Client: The target is Immunity protein 51 from Actinomycetes, or possibly one domain of it: MPFLVVERDQFVARFPASPADDLEQLEDQDFYVTLTGGPTYYATVMTLGAIDAALRRWAVTGEAAGGRYFFTTDLVITPRPGLTAMIDAIEGLVREGEIGGACQVIPDPT

The starting binder is this nanobody: QVQLQESGGGLVQAGGSLRLSCAASGRNSDFGAMAWFRQTPGKEREFVAAIDDSGRMKLYADSVKGRLTISRGNAKNTVSLQMNVLKPDDTAVYYCAAGDRLSYDKYDYWGQGTQVTVSS

Predicted starting complex, target first:
Amino acid sequence: MPFLVVERDQFVARFPASPADDLEQLEDQDFYVTLTGGPTYYATVMTLGAIDAALRRWAVTGEAAGGRYFFTTDLVITPRPGLTAMIDAIEGLVREGEIGGACQVIPDPT
Amino acid sequence: QVQLQESGGGLVQAGGSLRLSCAASGRNSDFGAMAWFRQTPGKEREFVAAIDDSGRMKLYADSVKGRLTISRGNAKNTVSLQMNVLKPDDTAVYYCAAGDRLSYDKYDYWGQGTQVTVSS
């Protein structure tokens, strides 16, 4: 899977892309967010619809105690799908100084 | 009818720089995204970079990040690709593409391409 990179003034966000993905319809995407001159964070960005779909699937498969909870560190929820909406949300967390409280620092994935 | 025209290709030594430009013209040429792809003979076309209409969403293949920079031009429906620290592996025909939204591979309109050759 090739990584794609979105560049903004204060950070770059790297994510693995499939050629089959419609980037502006993404509902569940992991990002490696590297602040300029700073650390790299892991972020799991999902829509409410994607969370609901995961919980419904787990009710059948038995994962997460049959879908009784959804839990991950680094969760960021967006109201709309798509790469633009997800990157705008990450940018908001960076600009507000919230990403360090919301997301784990991890090694740069390169 | 929409036409995309690339310019700025040529021959350059390794380590050098080139700036590619693309302008779209024609009826309804107000695109949500424009992009650059490249292709060497016998290989599949590969994504290089894309930019949305606002200029705020700049998307790159990881392999070119830090060396190639996509930008909107001052004129509507223009983009450029600044290419620095060029390597022989960057030798390819570079195609401009345009469509309704950012994509890894799906664009509605394509230019005829401009050759970039990087000599060792």

Where does it sit?

Consultant: On the target's strand residues Phe3 to Arg8, Arg14 and Phe15, the loop from Pro19 to Glu24, and helical residues between Leu83 and Arg95. The binder's CDR2 and neighbouring framework lie along the strand and helix, while CDR3 faces the loop. Numbering is sequential along each chain, with no antibody scheme. All structures and effects here come from a prediction model and may not reflect real binding.

Client: Should the binder mutations Leu102 to Ile and Tyr104 to Phe go into the affinity-maturation round?

Consultant: Yes; together they are predicted to boost binding, and this variant becomes the current lead. Both sit in CDR3. Ile102 still only grazes the target's Leu23 and Glu24. Phe104 keeps the contacts with the target's Pro2, Leu4 and Pro19 and adds Ser18. That largely nonpolar patch may suit a ring without a hydroxyl, though neither mutation is isolated.

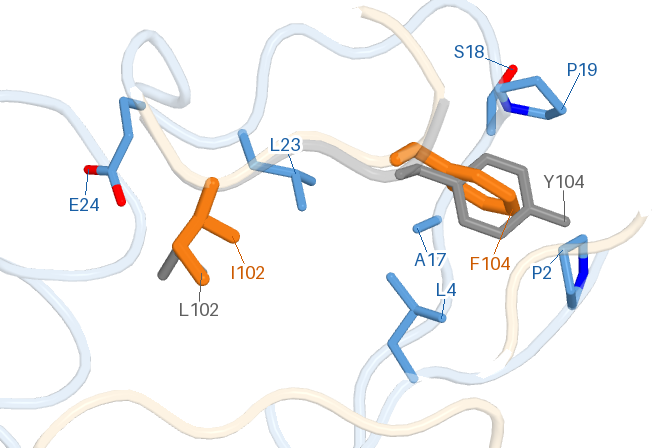
Tyr104 to Phe and Leu102 to Ile near the target's Leu4, Pro19 and Glu24, with old side chains gray, new ones orange and target residues blue. These views use one predicted model apiece and draw its polar contacts as dashes; the text follows the consensus of the predictions, so the two can differ.

Client: In which direction do Lys58 to Arg, Phe104 to Tyr and Asp105 to Asn push binding?

Consultant: Upward, in the prediction, so all three carry forward. In CDR2, Lys58 only brushes the target's strand, whereas Arg58 forms a backbone hydrogen bond with its Glu7. Asn105 turns a faint contact with the target's Pro19 into a hydrogen bond to its backbone; an amide can donate one where a carboxylate cannot. Tyr104 trades the target's Pro2 for Ala17, and its return suggests the hydroxyl is tolerable.

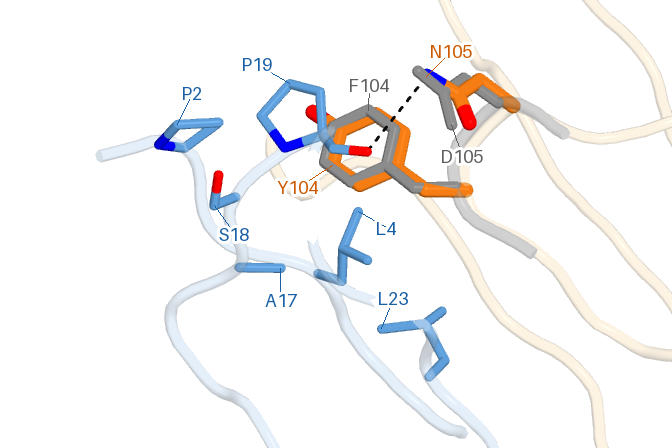
Phe104 to Tyr and Asp105 to Asn beside the target's Leu4, Ala17, Ser18 and Pro19.

Client: Where does a variant with Arg56, Arg58 and Arg101 each changed to Tyr stand against the current lead?

Consultant: Far behind in predicted binding, with no reliable placement on the target. In the lead, Arg56 forms a salt bridge with the target's Glu91, and Arg101 with its Asp22. Removing three positive charges from a binder facing so many acidic groups may be too much.

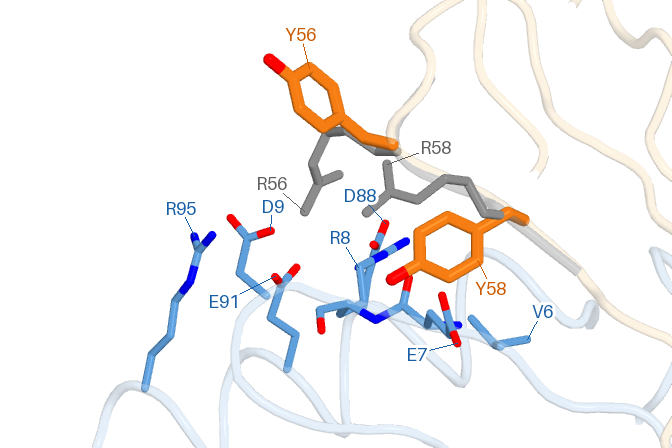
Arg58 to Tyr and Arg56 to Tyr, overlaid on the earlier pose near the target's Glu7, Asp88 and Glu91.

Client: Should Gly99 to Ser and Arg101 to Glu go into the round?

Consultant: Yes; modelled binding improves, making this the current lead. Neither new residue touches the target steadily, and the binder gives up its salt bridge to Asp22. However, Tyr104 moves from the target's Leu4, Ala17 and Ser18 to Glu24, Asn105 hydrogen-bonds to the backbone of the target's Ala20, and framework Phe47 gains its Pro19. The benefit may be indirect, through a repositioned CDR3.

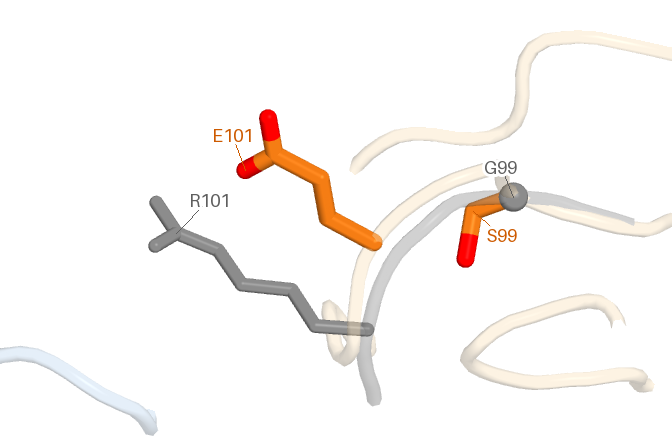
Arg101 to Glu and Gly99 to Ser, with the earlier binder overlaid on the new pose and no target residue near enough to draw.

Client: Which way do Arg56 to Lys, Leu59 to Arg and Asn105 to His move binding?

Consultant: Sharply downward, by prediction, and the model cannot settle on a pose. The lead's Arg56 bridges the target's Asp88 and Glu91, while Asn105 bonds to the backbone of its Ala20 and Asp21. Leu59 rests against the target's Leu4 and Phe15, so a charge in that greasy spot is one plausible culprit.

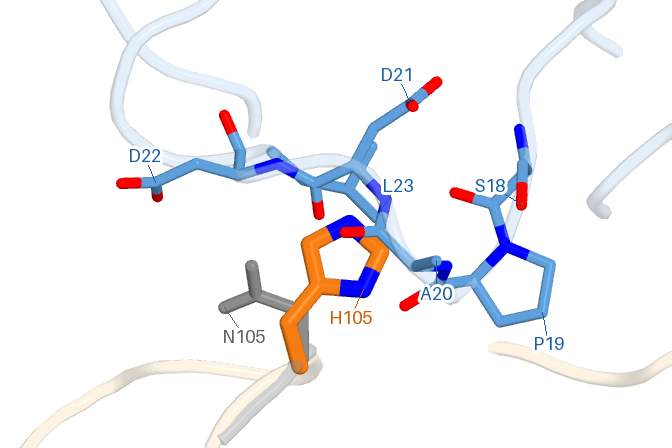
Asn105 to His, overlaid on the earlier pose beside the target's Pro19, Ala20, Asp21 and Asp22.

Client: How does Arg58 to His with Ile102 to Tyr and Tyr104 to Val compare with the current lead?

Consultant: It is predicted to fall far behind, without a dependable pose. The lead's Arg58 makes salt bridges with the target's Glu7 and Asp9, which a shorter, mostly neutral histidine would struggle to keep. Both binder residues resting on the target's Glu24 also change size, so the cause is uncertain.

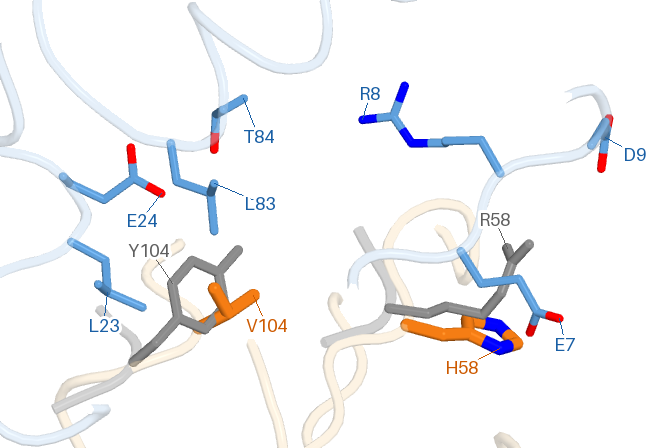
Arg58 to His and Tyr104 to Val with the target's Glu7, Asp9, Leu23 and Glu24.

Client: Do Arg56 to Val, Arg58 to Lys and Ile102 to Glu belong in the round?

Consultant: No; they are expected to undermine binding badly. Val56 and Lys58 keep backbone bonds to the target's Arg8 and Glu7, but the salt bridges at both positions vanish. Glu102 gains a hydrogen bond to the target's Thr84, yet brings negative charge close to its Glu24.

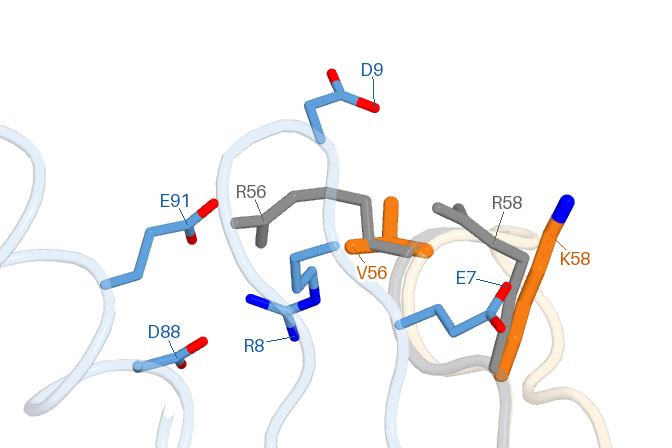
Arg56 to Val and Arg58 to Lys near the target's Glu7, Asp9, Asp88 and Glu91.

Client: In which direction do Arg56 to Tyr and Ile102 to Arg push binding?

Consultant: Downward, as modelled. Tyr56 retains the backbone bond to the target's Arg8 but cannot pair charges with its Asp88 and Glu91. Arg102 might seem a natural partner for the target's Glu24, yet it only skims that residue and Thr84, forming no salt bridge.

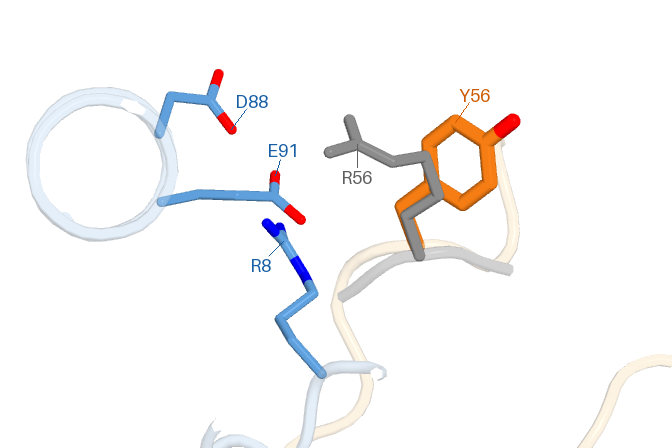
Arg56 to Tyr among the target's Arg8, Asp88 and Glu91.

Client: Where do Arg58 to Lys, Tyr104 to Gln and Asn105 to Pro leave a variant relative to the current lead?

Consultant: Far behind in computed binding, and no convincing complex emerges. Proline cannot donate the hydrogen bonds that Asn105 offers the target's loop, and it may distort CDR3. Arg58's salt bridges and Tyr104's contact with the target's Glu24 are also at risk.

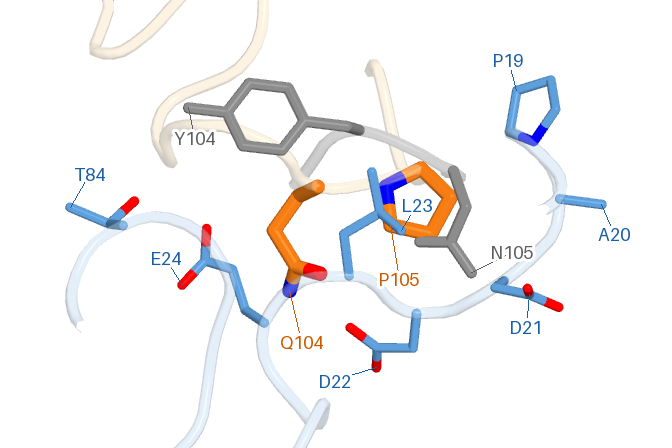
Asn105 to Pro and Tyr104 to Gln along the target's loop from Pro19 to Glu24.

Client: Should Met57 to Phe, Arg58 to Thr and Tyr104 to Phe go forward?

Consultant: No; predicted binding drops steeply and the pose becomes unreliable. The lead's flexible Met57 nestles among the target's Val6, Leu83, Thr84 and Ile87, where a rigid ring may not fit. Thr58 has no charge for the target's Glu7 and Asp9. Phe104 appears in an earlier lead, making it a less obvious suspect.

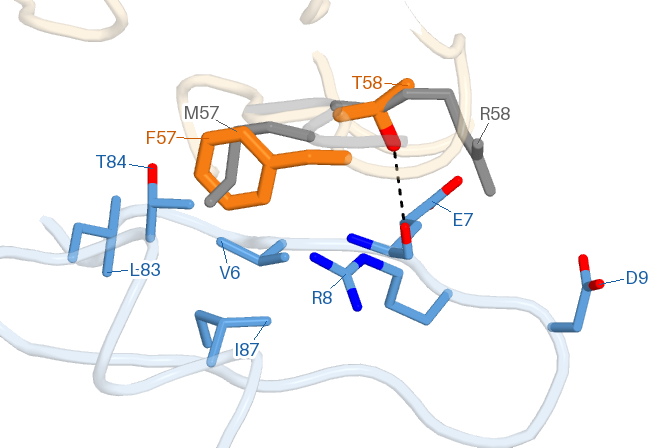
Met57 to Phe and Arg58 to Thr with the target's Val6, Glu7, Asp9, Leu83 and Ile87.

Client: Which way does binding go with Met57 to Ile, Ile102 to Phe and Asn105 to Arg?

Consultant: Far downward, the model predicts. Ile57 keeps the target's Val6 and Ile87 but loses Leu83 and Thr84, and neighbouring Arg56 loses its bridge to the target's Glu91. Phe102 simply maintains the contact with the target's Glu24. Arg105 exchanges hydrogen bonds to the loop backbone for a salt bridge with the target's Asp22, which does not rescue the combination.

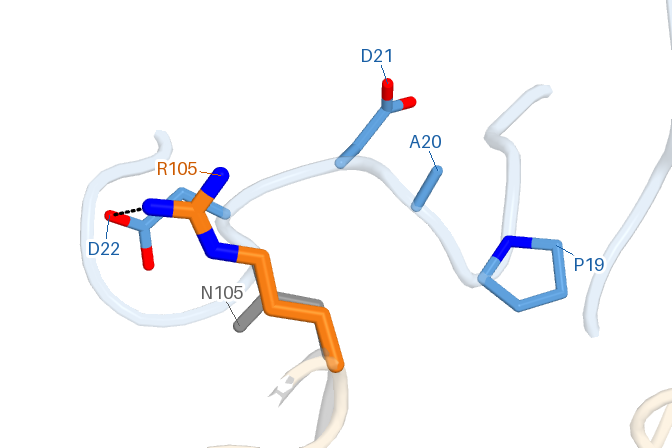
Asn105 to Arg beside the target's Pro19, Ala20, Asp21 and Asp22.

Client: Where does the variant with Arg58 to Lys and Glu101 to Arg stand?

Consultant: Far behind the current lead in predicted binding, with no trustworthy pose. Arg58's salt bridges may be lost, but Glu101 has no steady contact to lose. Both restored residues occur in the starting binder, which does have a pose, so contacts alone do not explain this collapse.

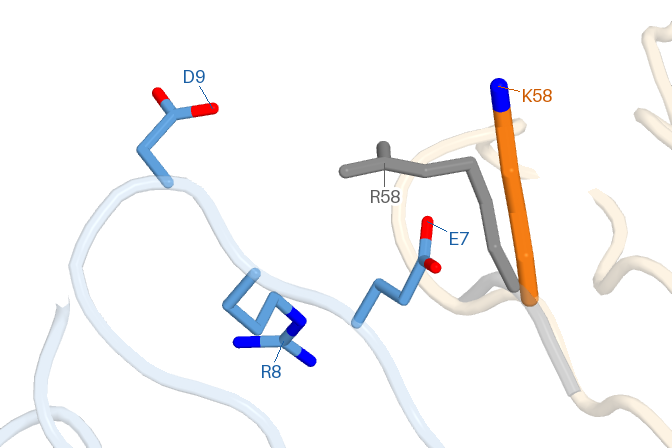
Arg58 to Lys next to the target's Glu7, Arg8 and Asp9.

Client: Should Arg56 to Asp and Tyr104 to Asn enter the round?

Consultant: No; they are predicted to weaken binding. Asp56 keeps the backbone bond to the target's Arg8 but forfeits the bridges to its Asp88 and Glu91. Asn104 leaves the target's Glu24 for Leu4 and Leu23. CDR3 apparently shifts, as Asn105 lets go of the target's Ala20 and Glu101 approaches its like-charged Asp22.

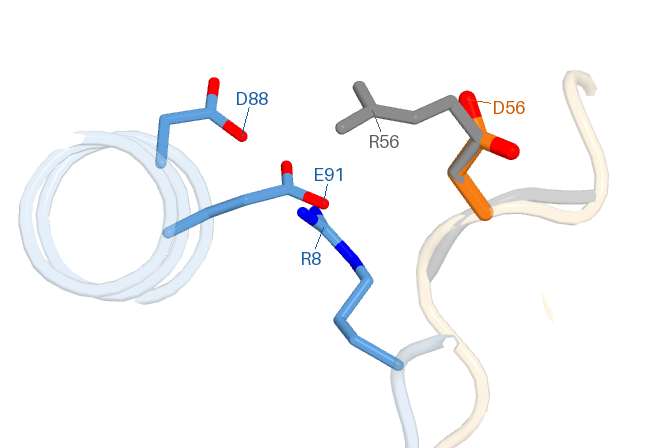
Arg56 to Asp with the target's Arg8, Asp88 and Glu91.

Client: In which direction do Arg56 to Lys, Leu59 to Val and Asn105 to Tyr push binding?

Consultant: Strongly downward, in the prediction. Lys56 only brushes the target's Arg8 and makes no salt bridges, suggesting that positive charge alone cannot replace arginine's reach and broad head. The smaller Val59 trades the target's Phe15 for Val6, and Tyr105 rests on its Pro19 without bonding to the loop.

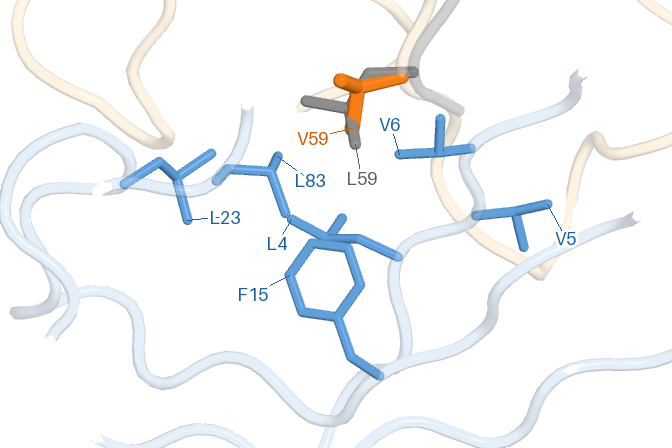
Leu59 to Val among the target's Leu4, Val6, Phe15 and Leu83.

Client: How does Arg58 to Lys with Asn105 to Asp compare with the current lead?

Consultant: It trails in modelled binding. Lys58 preserves only the backbone pairing with the target's Glu7. Asp105 still lies against the target's Ala20, Asp21 and Asp22, but loses the hydrogen bonds and meets like charge at Asp22. The amide appears to matter there, although the two reversions cannot be separated.

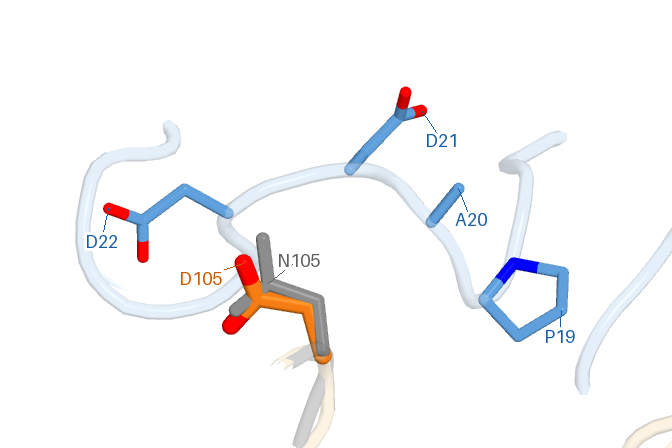
Asn105 to Asp beside the target's Ala20, Asp21 and Asp22.

Client: Should Arg56 to Ser, Ile102 to Leu and Asn105 to Thr go into the round?

Consultant: No; they are expected to reduce binding. Ser56 keeps its backbone bond but neither salt bridge, and Leu102 only grazes the target's Glu24 and Thr84. Thr105 bonds to the backbone of the target's Asp21 but not Ala20, so a hydroxyl seems only a partial substitute for the amide.

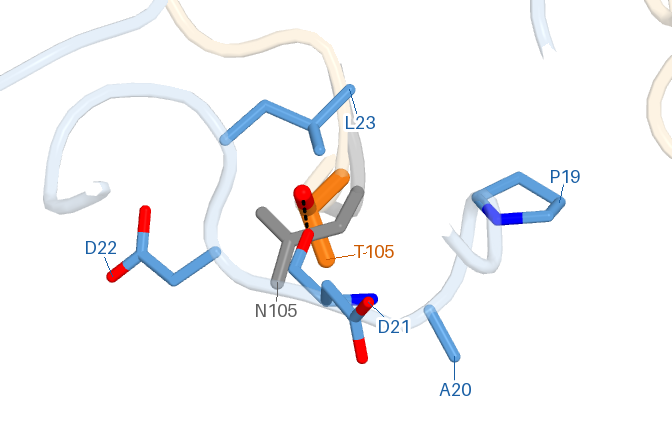
Asn105 to Thr along the target's loop from Pro19 to Leu23.

Client: Which way do Arg58 to Asn, Leu59 to Ile and Asn105 to Leu move binding?

Consultant: Steeply downward, as computed. Asn58 scarcely meets the target's strand, and Arg56 loses its bonds to the target's Arg8 and Glu91. Ile59 swaps the target's Phe15 for Val6 and Leu83, while Leu105 turns to its Leu4 and Leu23. The new nonpolar contacts apparently cannot repay the lost polar ones.

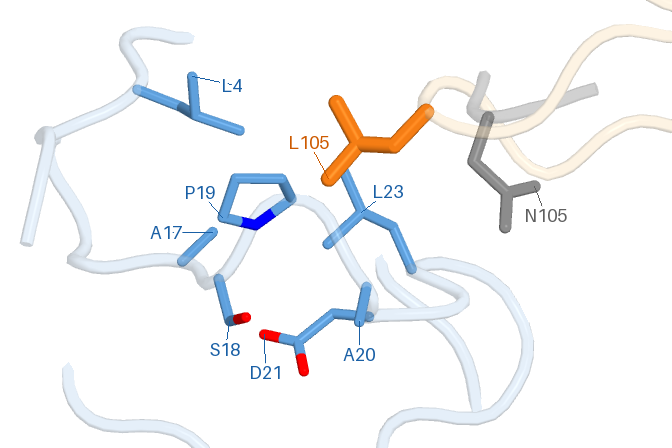
Asn105 to Leu near the target's Leu4, Pro19, Ala20 and Leu23.

Client: Which design comes out best overall?

Consultant: The current lead, carrying Lys58 to Arg, Gly99 to Ser, Arg101 to Glu, Leu102 to Ile and Asp105 to Asn. It is predicted to bind far better than the starting nanobody, with a confidently modelled interface. Its sequence is: QVQLQESGGGLVQAGGSLRLSCAASGRNSDFGAMAWFRQTPGKEREFVAAIDDSGRMRLYADSVKGRLTISRGNAKNTVSLQMNVLKPDDTAVYYCAASDEISYNKYDYWGQGTQVTVSS

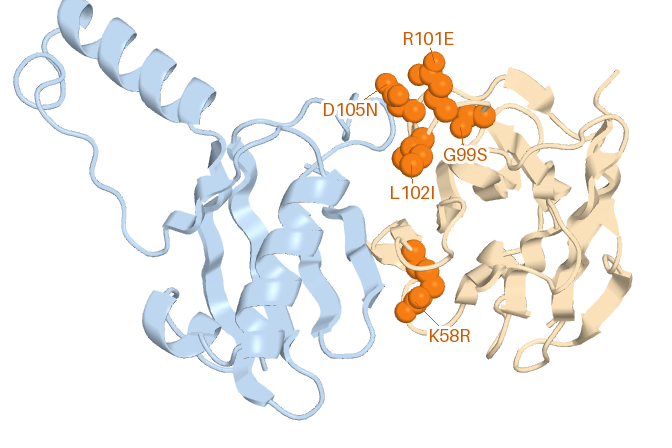
The final complex, with the target pale blue, the binder pale orange and side chains that differ from the start as orange spheres.

Client: What does this target want from a binder?

Consultant: The predictions favor arginines at binder positions 56 and 58, reaching the target's Asp88 and Glu91, and its Glu7 and Asp9, respectively. Beside them, flexible Met57 and nonpolar Leu59 cover the hydrophobic surface of strand and helix. The binder's Tyr60 and Asp62 pair with the strand backbone, while Asp62 and Lys65 bridge the target's Arg14 and Glu7; these framework residues are never varied.

In CDR3, the predictions favor Asn105 as a neutral donor to the loop backbone, Ile102 and an aromatic residue at 104 against the target's Glu24, and Ser99 with Glu101 in what seems a supporting role. They argue against replacing either arginine, even with lysine, reshaping 57 or 59, or putting charged or bulky residues at 102 or 105. Because mutations always come in groups, each of these preferences is an inference.